Substitutions in a nanobody against a Bradyrhizobium response regulator

Target sequence: MGQGTPIAPTNPLAGKRILIVEDEYFLADDLADEFRRLGADVIGPVSEVVEAQKALQLGRPIDAALLDINLRSEMIFPFARALRERDIFFIFTTGYDKTSIRPEFADVPLWEKPLDIRAFTKGVAELLKGR

Starting nanobody: QVQLAESGGGLVQPGGSLRLSCSASGGTSSLYFMGWYRQAPGKQRELVASINLVGSGGTNYADSVKGRFTISRDNVEKRVYLEMNNLKPEDTAVYYCNAKSRRNQYWGQGTQVTVSS

A model of the two together, with the target as the first chain:
Amino acid sequence: MGQGTPIAPTNPLAGKRILIVEDEYFLADDLADEFRRLGADVIGPVSEVVEAQKALQLGRPIDAALLDINLRSEMIFPFARALRERDIFFIFTTGYDKTSIRPEFADVPLWEKPLDIRAFTKGVAELLKGR
Amino acid sequence: QVQLAESGGGLVQPGGSLRLSCSASGGTSSLYFMGWYRQAPGKQRELVASINLVGSGGTNYADSVKGRFTISRDNVEKRVYLEMNNLKPEDTAVYYCNAKSRRNQYWGQGTQVTVSS
Repeated sequence: MGQGTPIAPTNPLAGKRILIVEDEYFLADDLADEFRRLGADVIGPVSEVVEAQKALQLGRPIDAALLDINLRSEMIFPFARALRERDIFFIFTTGYDKTSIRPEFADVPLWEKPLDIRAFTKGVAELLKGR
Repeated sequence: QVQLAESGGGLVQPGGSLRLSCSASGGTSSLYFMGWYRQAPGKQRELVASINLVGSGGTNYADSVKGRFTISRDNVEKRVYLEMNNLKPEDTAVYYCNAKSRRNQYWGQGTQVTVSS
């Protein structure tokens, strides 16, 4: 009895709340689906910084935020600062043209589009397992 | 715990070169950043060069070292190198390896680089 391997991590993001800020509808939907498949509670996805700000102001716990820097970049960086002030972990994705990252965010994880959705979400899951 | 081991510092004449190495061991799978900071006496610690350990592996450099210093990584291990060329007296400092995960950052003990005639 109990022959299986019950310790195998089938939901590596169980208990994690992930905010997705992305305006490409199909990409946002694919990301949300894959993060949910890994056990995450997805906040959003939202396509506007204003909506992301509302989610943050509601005070829901956020374990990580995924920020598309090509999404109205003038507004995304102030939002990233707000996340940093709250000690909320975040990562950037960037479009094909390699938008420049401000020096203040040089230590933020960055992935370039197009994303391999499964490899990307697995990579994020690895970062969220760290001590 | 992640432990960082630095090597490669020393005394060199202006115009010379040094290569620093930093290896990370322990629970390193969640590290997303490794880099070098330096601190000269009486100065604040400053970022010199860094490399992103995820995604495309982007690098960043302080303006004062661009074109002279190159950061690189071992593809398999959490190990980074800093190639320092055309060294100047103002590069004299203790150089610290730094690594970051979501909840923690880690520092090496530092290695002295001295550029003097």

The target was a response regulator, or possibly one domain of it, from an unclassified Bradyrhizobium. The site spanned a loop (Ala106 to Pro109), a strand (Leu110 to Glu112), part of a helix (Glu126 to Leu128) and nearby loop residues including Phe89. Numbering ran sequentially along each chain, without an antibody scheme. All structures and binding effects here came from computational prediction, and none was measured.

In the starting nanobody, CDR1 Tyr32 rested on target Phe89, Pro109 and Leu127. CDR2 Val54 lay against target Pro109, Trp111 and Leu127, and Ser56 hydrogen-bonded to target Glu112. CDR3 Lys100 formed a salt bridge with target Asp107, while Arg102 lay on target Phe89 and Leu128, near the like charge of Lys16. Each step modified the current lead, initially this design, and was compared with it.

Step 1, p.Phe33Arg/p.Val54Leu/p.Arg102Tyr, was predicted to impair binding severely. It changed a contact in every CDR, including Phe33 against target Asp107. The variant could not be placed reliably, and no single substitution could be blamed.

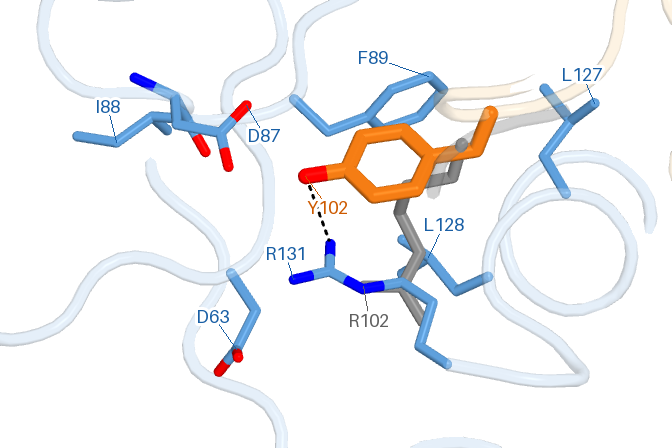
Position 102 in p.Arg102Tyr near target Phe89, Leu128 and Arg131, with the old side chain gray, the new one orange and target residues blue. Here and below, any dashes link polar atoms that lie close in one sampled model; only those that persist from model to model count as bonds in the text.

Step 2, p.Tyr32Leu/p.Ser56Asp, was expected to hurt badly. No dependable complex emerged. Leucine removed the ring from the target's hydrophobic patch, and aspartate put a negative charge where serine had bonded to target Glu112; either could have been responsible.

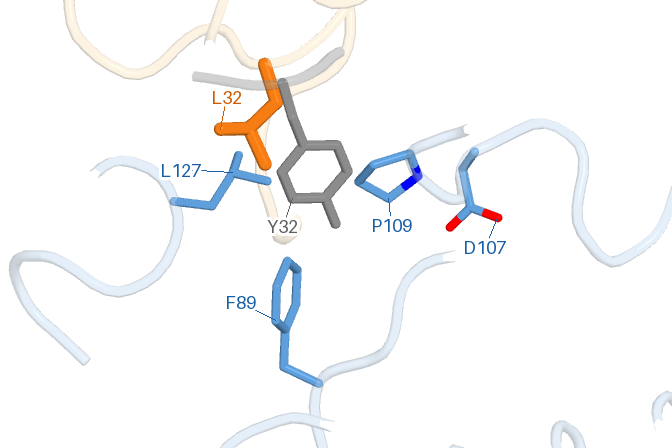
The p.Tyr32Leu substitution beside target Phe89, Pro109 and Leu127.

In step 3, p.Gly27Tyr/p.Ser29Thr left predicted affinity essentially unchanged. CDR1 position 27 made no lasting contact with either residue in place, and Thr29, like serine, only grazed target Glu126. The hydrogen bond from Ser56 to target Glu112 disappeared without evident cost. The lead stayed.

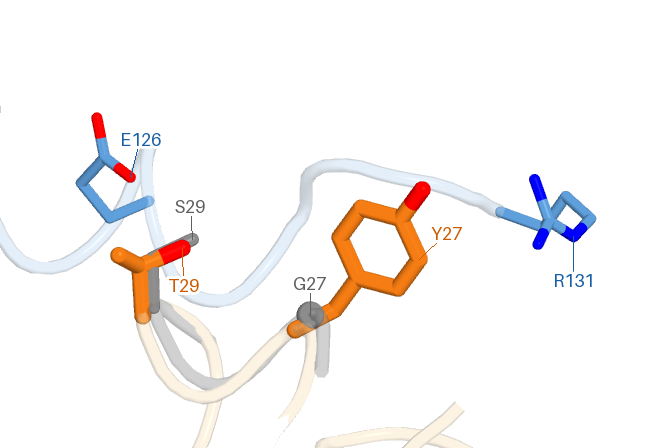
The p.Gly27Tyr/p.Ser29Thr pair with target Glu126 and Arg131.

With p.Tyr32Gly/p.Ser56Arg/p.Asn104Trp in step 4, predicted affinity was far lower. The binding mode became uncertain. Arginine might have complemented target Glu112, and CDR3 Asn104 had no stable contact to lose, so removal of the Tyr32 side chain was a plausible but unproven cause.

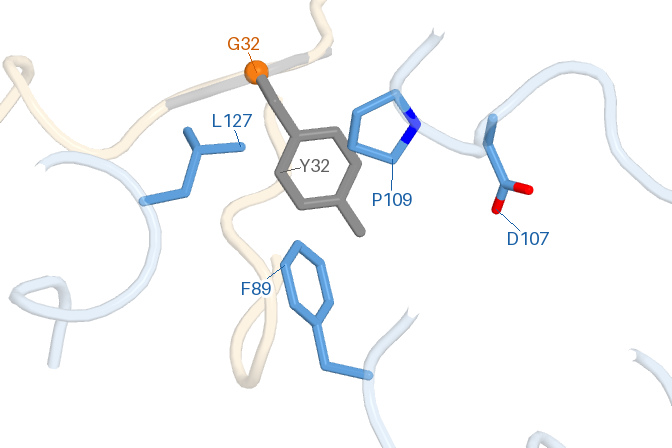
The p.Tyr32Gly variant laid onto the earlier pose, near target Phe89, Pro109 and Leu127.

Step 5, p.Val54His/p.Gly55Ile/p.Arg102Val, was predicted to impair binding greatly. Its placement was unreliable. Histidine brought a polar ring to a hydrophobic contact, isoleucine added bulk where Gly55 had skimmed target Leu110 and Trp111, and valine shortened the reach toward target Phe89 and Leu128.

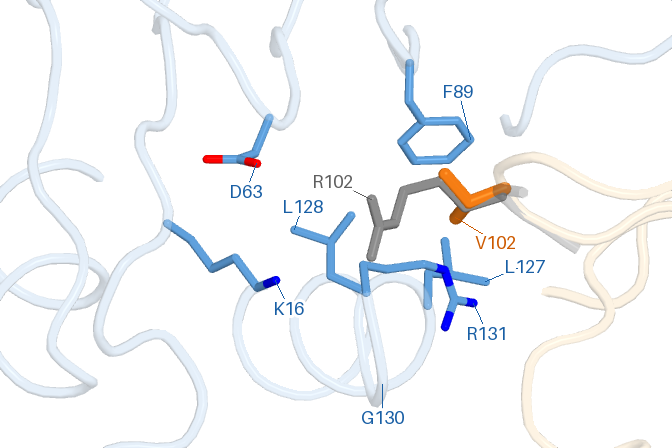
The p.Arg102Val substitution near target Phe89, Leu127 and Leu128.

Step 6, p.Gly58Ile, was predicted to improve binding. Glycine at this CDR2 position had made no consistent contact, whereas isoleucine settled against target Leu110 and Glu112, probably burying exposed nonpolar surface along the strand. Binder Arg102 also gained a hydrogen bond to the backbone of target Leu127. This became the current lead.

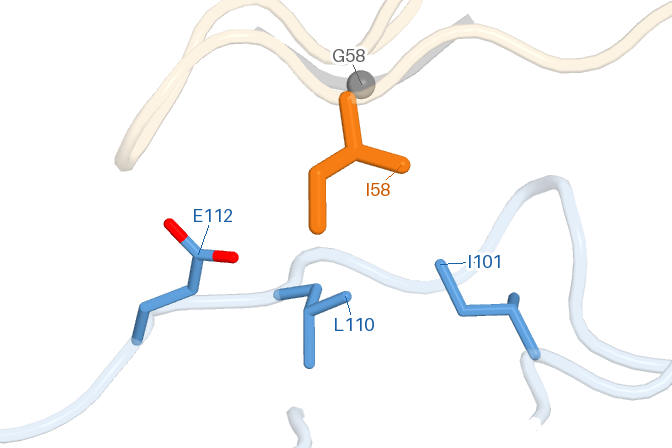
The p.Gly58Ile substitution with target Ile101, Leu110 and Glu112.

In step 7, p.Tyr32Asn/p.Gly55Ser was expected to hurt considerably. No trustworthy arrangement was found. A small polar amide seemed a poor match for the hydrophobic patch under Tyr32, though serine at position 55 could have contributed.

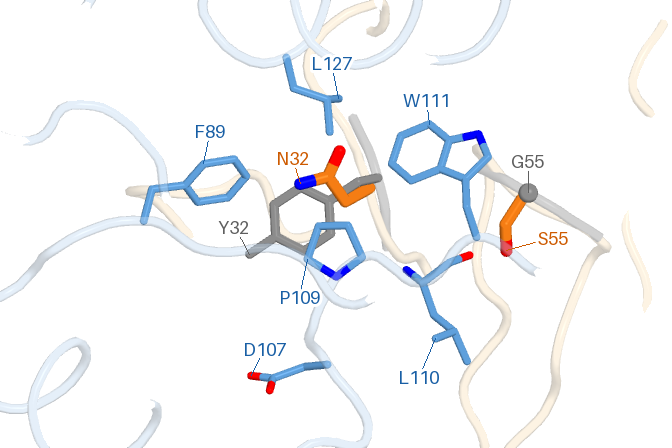
The p.Tyr32Asn/p.Gly55Ser variant laid onto the earlier pose, with target Phe89, Pro109, Leu110 and Trp111.

Step 8, p.Phe33Leu/p.Gly55Ser/p.Arg103Phe, gave lower predicted affinity. Leu33 kept the contact with target Asp107, and Ser55 touched target Trp111 and bonded to the Glu112 backbone. CDR3 Phe103 lay on target Gly130 and Arg131 but lacked arginine's bond to the Arg131 backbone. Binder Arg102 traded backbone bonds at target Leu127, Lys129 and Gly130 for a salt bridge and backbone bond with Asp63. The lost bonds may have outweighed the gains. That Ser55 could be accommodated here pointed toward Asn32 as the larger problem in step 7.

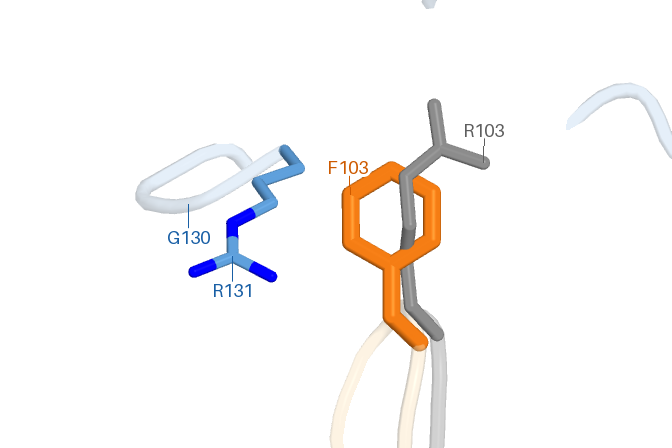
The p.Arg103Phe substitution beside target Gly130 and Arg131.

For step 9, p.Ser29Asp/p.Gly55Ile/p.Ile58Met, predicted affinity was much lower. The complex was poorly defined. Ser29 hydrogen-bonded to target Glu126 in the lead, so aspartate risked repulsion. Position 55 again gained bulk, and flexible methionine replaced the branched contact with target Leu110.

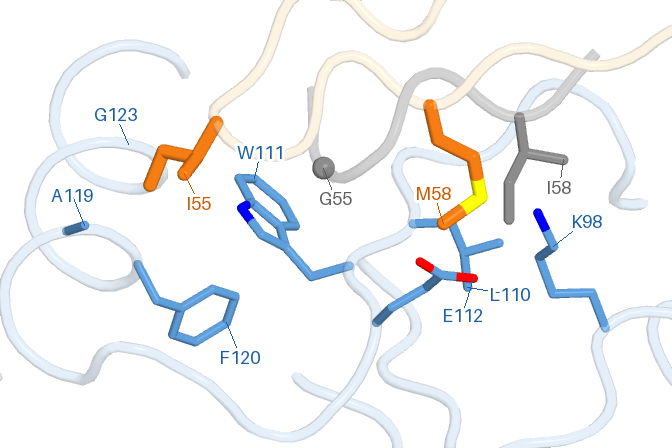
The p.Gly55Ile/p.Ile58Met pair near target Leu110, Trp111 and Glu112.

Step 10, p.Gly55Arg, was predicted to impair binding sharply. This substitution alone left no credible docking arrangement. Glycine's closeness to target Leu110 and Trp111 suggested little spare room, consistent with serine fitting once while both Ile55 variants lost a defined pose.

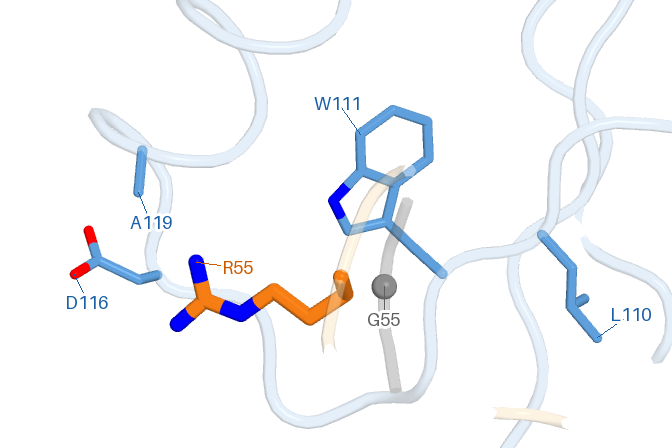
The p.Gly55Arg substitution near target Leu110, Trp111 and Asp116.

Step 11, p.Ser29Gln/p.Ser30Phe, was expected neither to help nor to hurt. Gln29 lost the bond to target Glu126, while Phe30 reached target Lys129 and Gly130, which serine had not. Binder Arg102 gave up some backbone bonds, Arg103 approached the like charge of target Lys16, and Asn104 bonded to the target Arg131 backbone. These changes apparently cancelled, and the lead was kept.

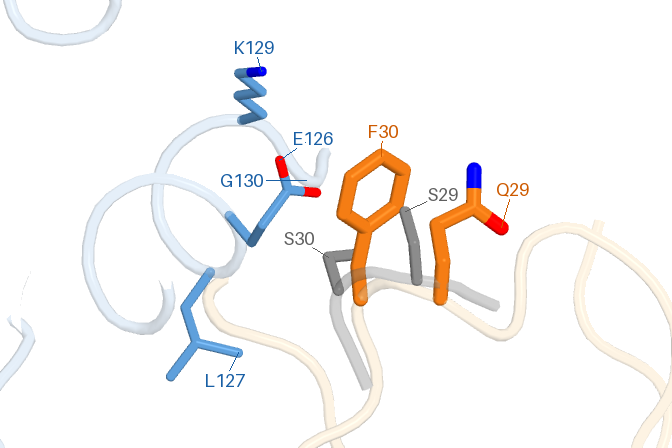
The p.Ser29Gln/p.Ser30Phe pair with target Glu126, Lys129 and Gly130.

Step 12, p.Val54Thr/p.Ser101Arg/p.Arg102Tyr, was expected to help. Threonine retained valine's contact with target Trp111 and added a hydrogen bond to the Leu110 backbone. Binder Gly55 and Ser56 also gained bonds through their backbones to target Leu110 and Glu112, respectively. Arg101 merely brushed target Gly130, and Arg103 lost its hold on target Arg131.

Tyr102 gave up arginine's backbone bonds around the end of the target helix, but lay on target Phe89, Leu128 and Arg131, bonded to the Asp63 backbone and removed the positive charge near Lys16. Credit could not be divided, although tyrosine now seemed unlikely to explain step 1 by itself. All three substitutions entered the current lead.

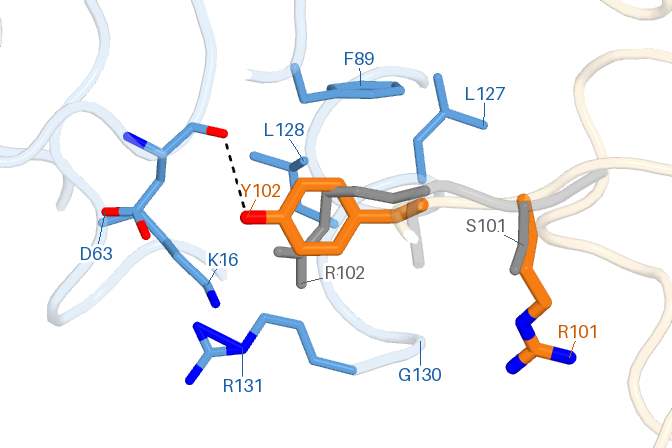
The p.Ser101Arg/p.Arg102Tyr pair among target Lys16, Asp63, Phe89, Leu128 and Arg131.

In step 13, p.Tyr102Pro made predicted affinity far lower. Proline touched target Phe89 and Leu127 but lost the contacts with Asp63, Leu128 and Arg131. Binder Lys100 lost its salt bridge to target Asp107, and Arg103 neared the like charge of target Arg131. Proline's short reach and constrained backbone probably disturbed CDR3 more widely.

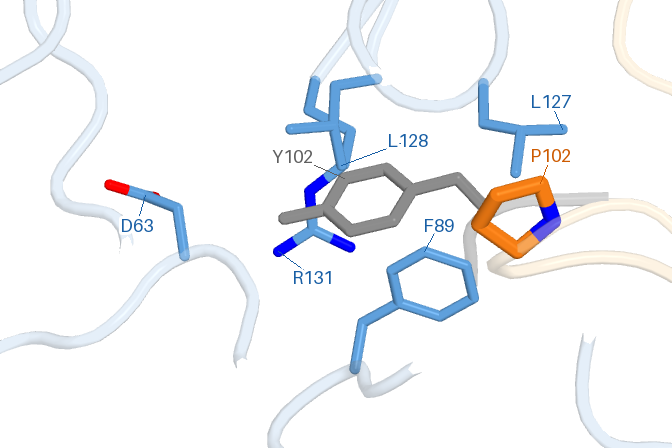
The p.Tyr102Pro substitution with target Asp63, Phe89, Leu127 and Leu128.

Step 14, p.Asn52Asp/p.Lys100Tyr/p.Tyr102His, was expected to hurt substantially. The model found no convincing placement. CDR2 Asn52 had touched target Pro109 and bonded to the Val108 and Leu110 backbones. Adding a negative charge there while removing Lys100 probably suited nearby target Asp107 poorly, and histidine offered a shorter, more polar ring than tyrosine.

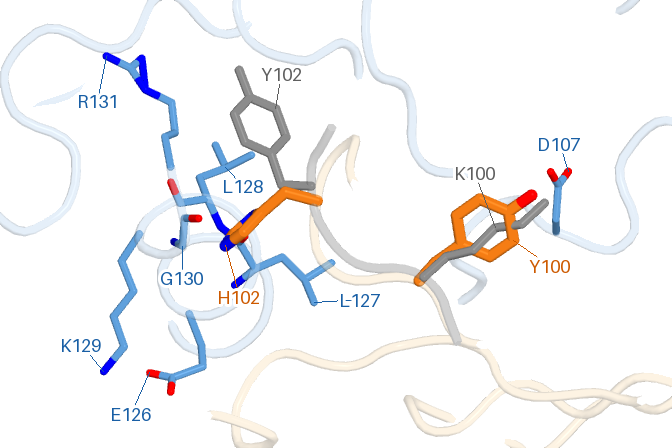
The p.Lys100Tyr/p.Tyr102His substitutions laid onto the earlier pose, with target Asp107, Leu128 and Arg131.

With p.Asn52Leu/p.Arg103Lys in step 15, predicted affinity was higher. Leu52 exchanged asparagine's backbone bonds for close contact with target Asp107 and Val108. Where Arg103 had only skirted target Ile62, Asp63 and Asp87, lysine lay against Asp87, forming a salt bridge and a backbone hydrogen bond. Either change could have driven the gain, and both were carried forward.

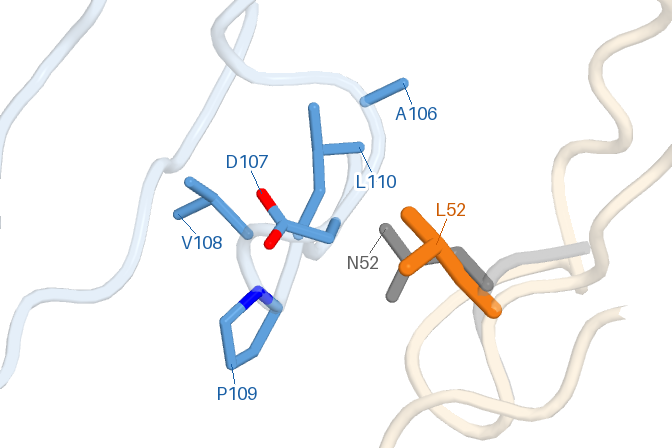
The p.Asn52Leu substitution along target Ala106 to Leu110.

Step 16, p.Ser29Gly, was predicted to leave binding about the same. Glycine reduced the hydrogen bond with target Glu126 to a glancing contact, suggesting that this peripheral bond contributed little. Serine was retained.

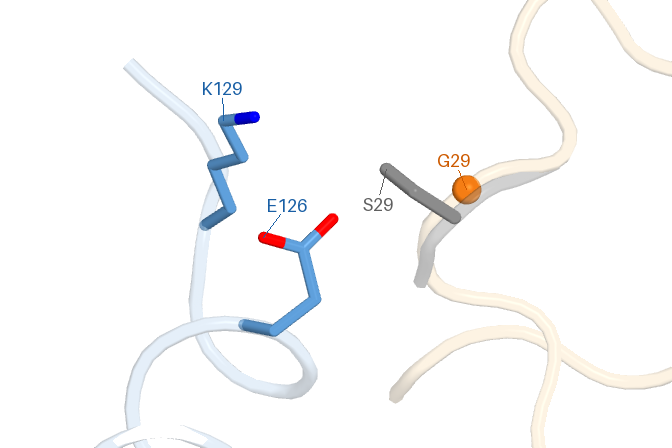
The p.Ser29Gly substitution near target Glu126 and Lys129.

The best design was the lead from step 15, carrying p.Asn52Leu/p.Val54Thr/p.Gly58Ile/p.Ser101Arg/p.Arg102Tyr/p.Arg103Lys. Its interface was modelled with confidence, and its predicted affinity was far higher than at the start.

Final nanobody: QVQLAESGGGLVQPGGSLRLSCSASGGTSSLYFMGWYRQAPGKQRELVASILLTGSGITNYADSVKGRFTISRDNVEKRVYLEMNNLKPEDTAVYYCNAKRYKNQYWGQGTQVTVSS

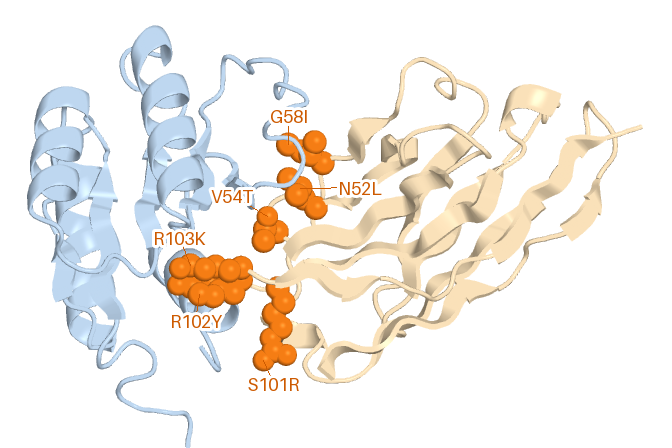
The final complex, with the target pale blue, the binder pale orange and side chains differing from the start as orange spheres.

The predictions favored tyrosines at binder positions 32 and 102, covering the target's hydrophobic surface around Phe89, Pro109, Leu127 and Leu128, although Tyr32 was never replaced alone. Along the target strand, they favored a small hydrogen-bonding Thr54, a compact Gly55, Ser56 beside target Glu112 and hydrophobic Ile58 on target Leu110. Leu52 and Phe33 lay on the target's Asp107 loop, while Lys100 and Lys103 paired with target Asp107 and Asp87. Of the retained substitutions, only Ile58 was tested in isolation.

The predictions argued against bulk at binder position 55 and proline at 102 and, less directly, against smaller residues at 32 or aspartates near the target's acidic side chains. Binder positions 27, 29 and 30 accepted several neutral residues with little predicted gain or loss.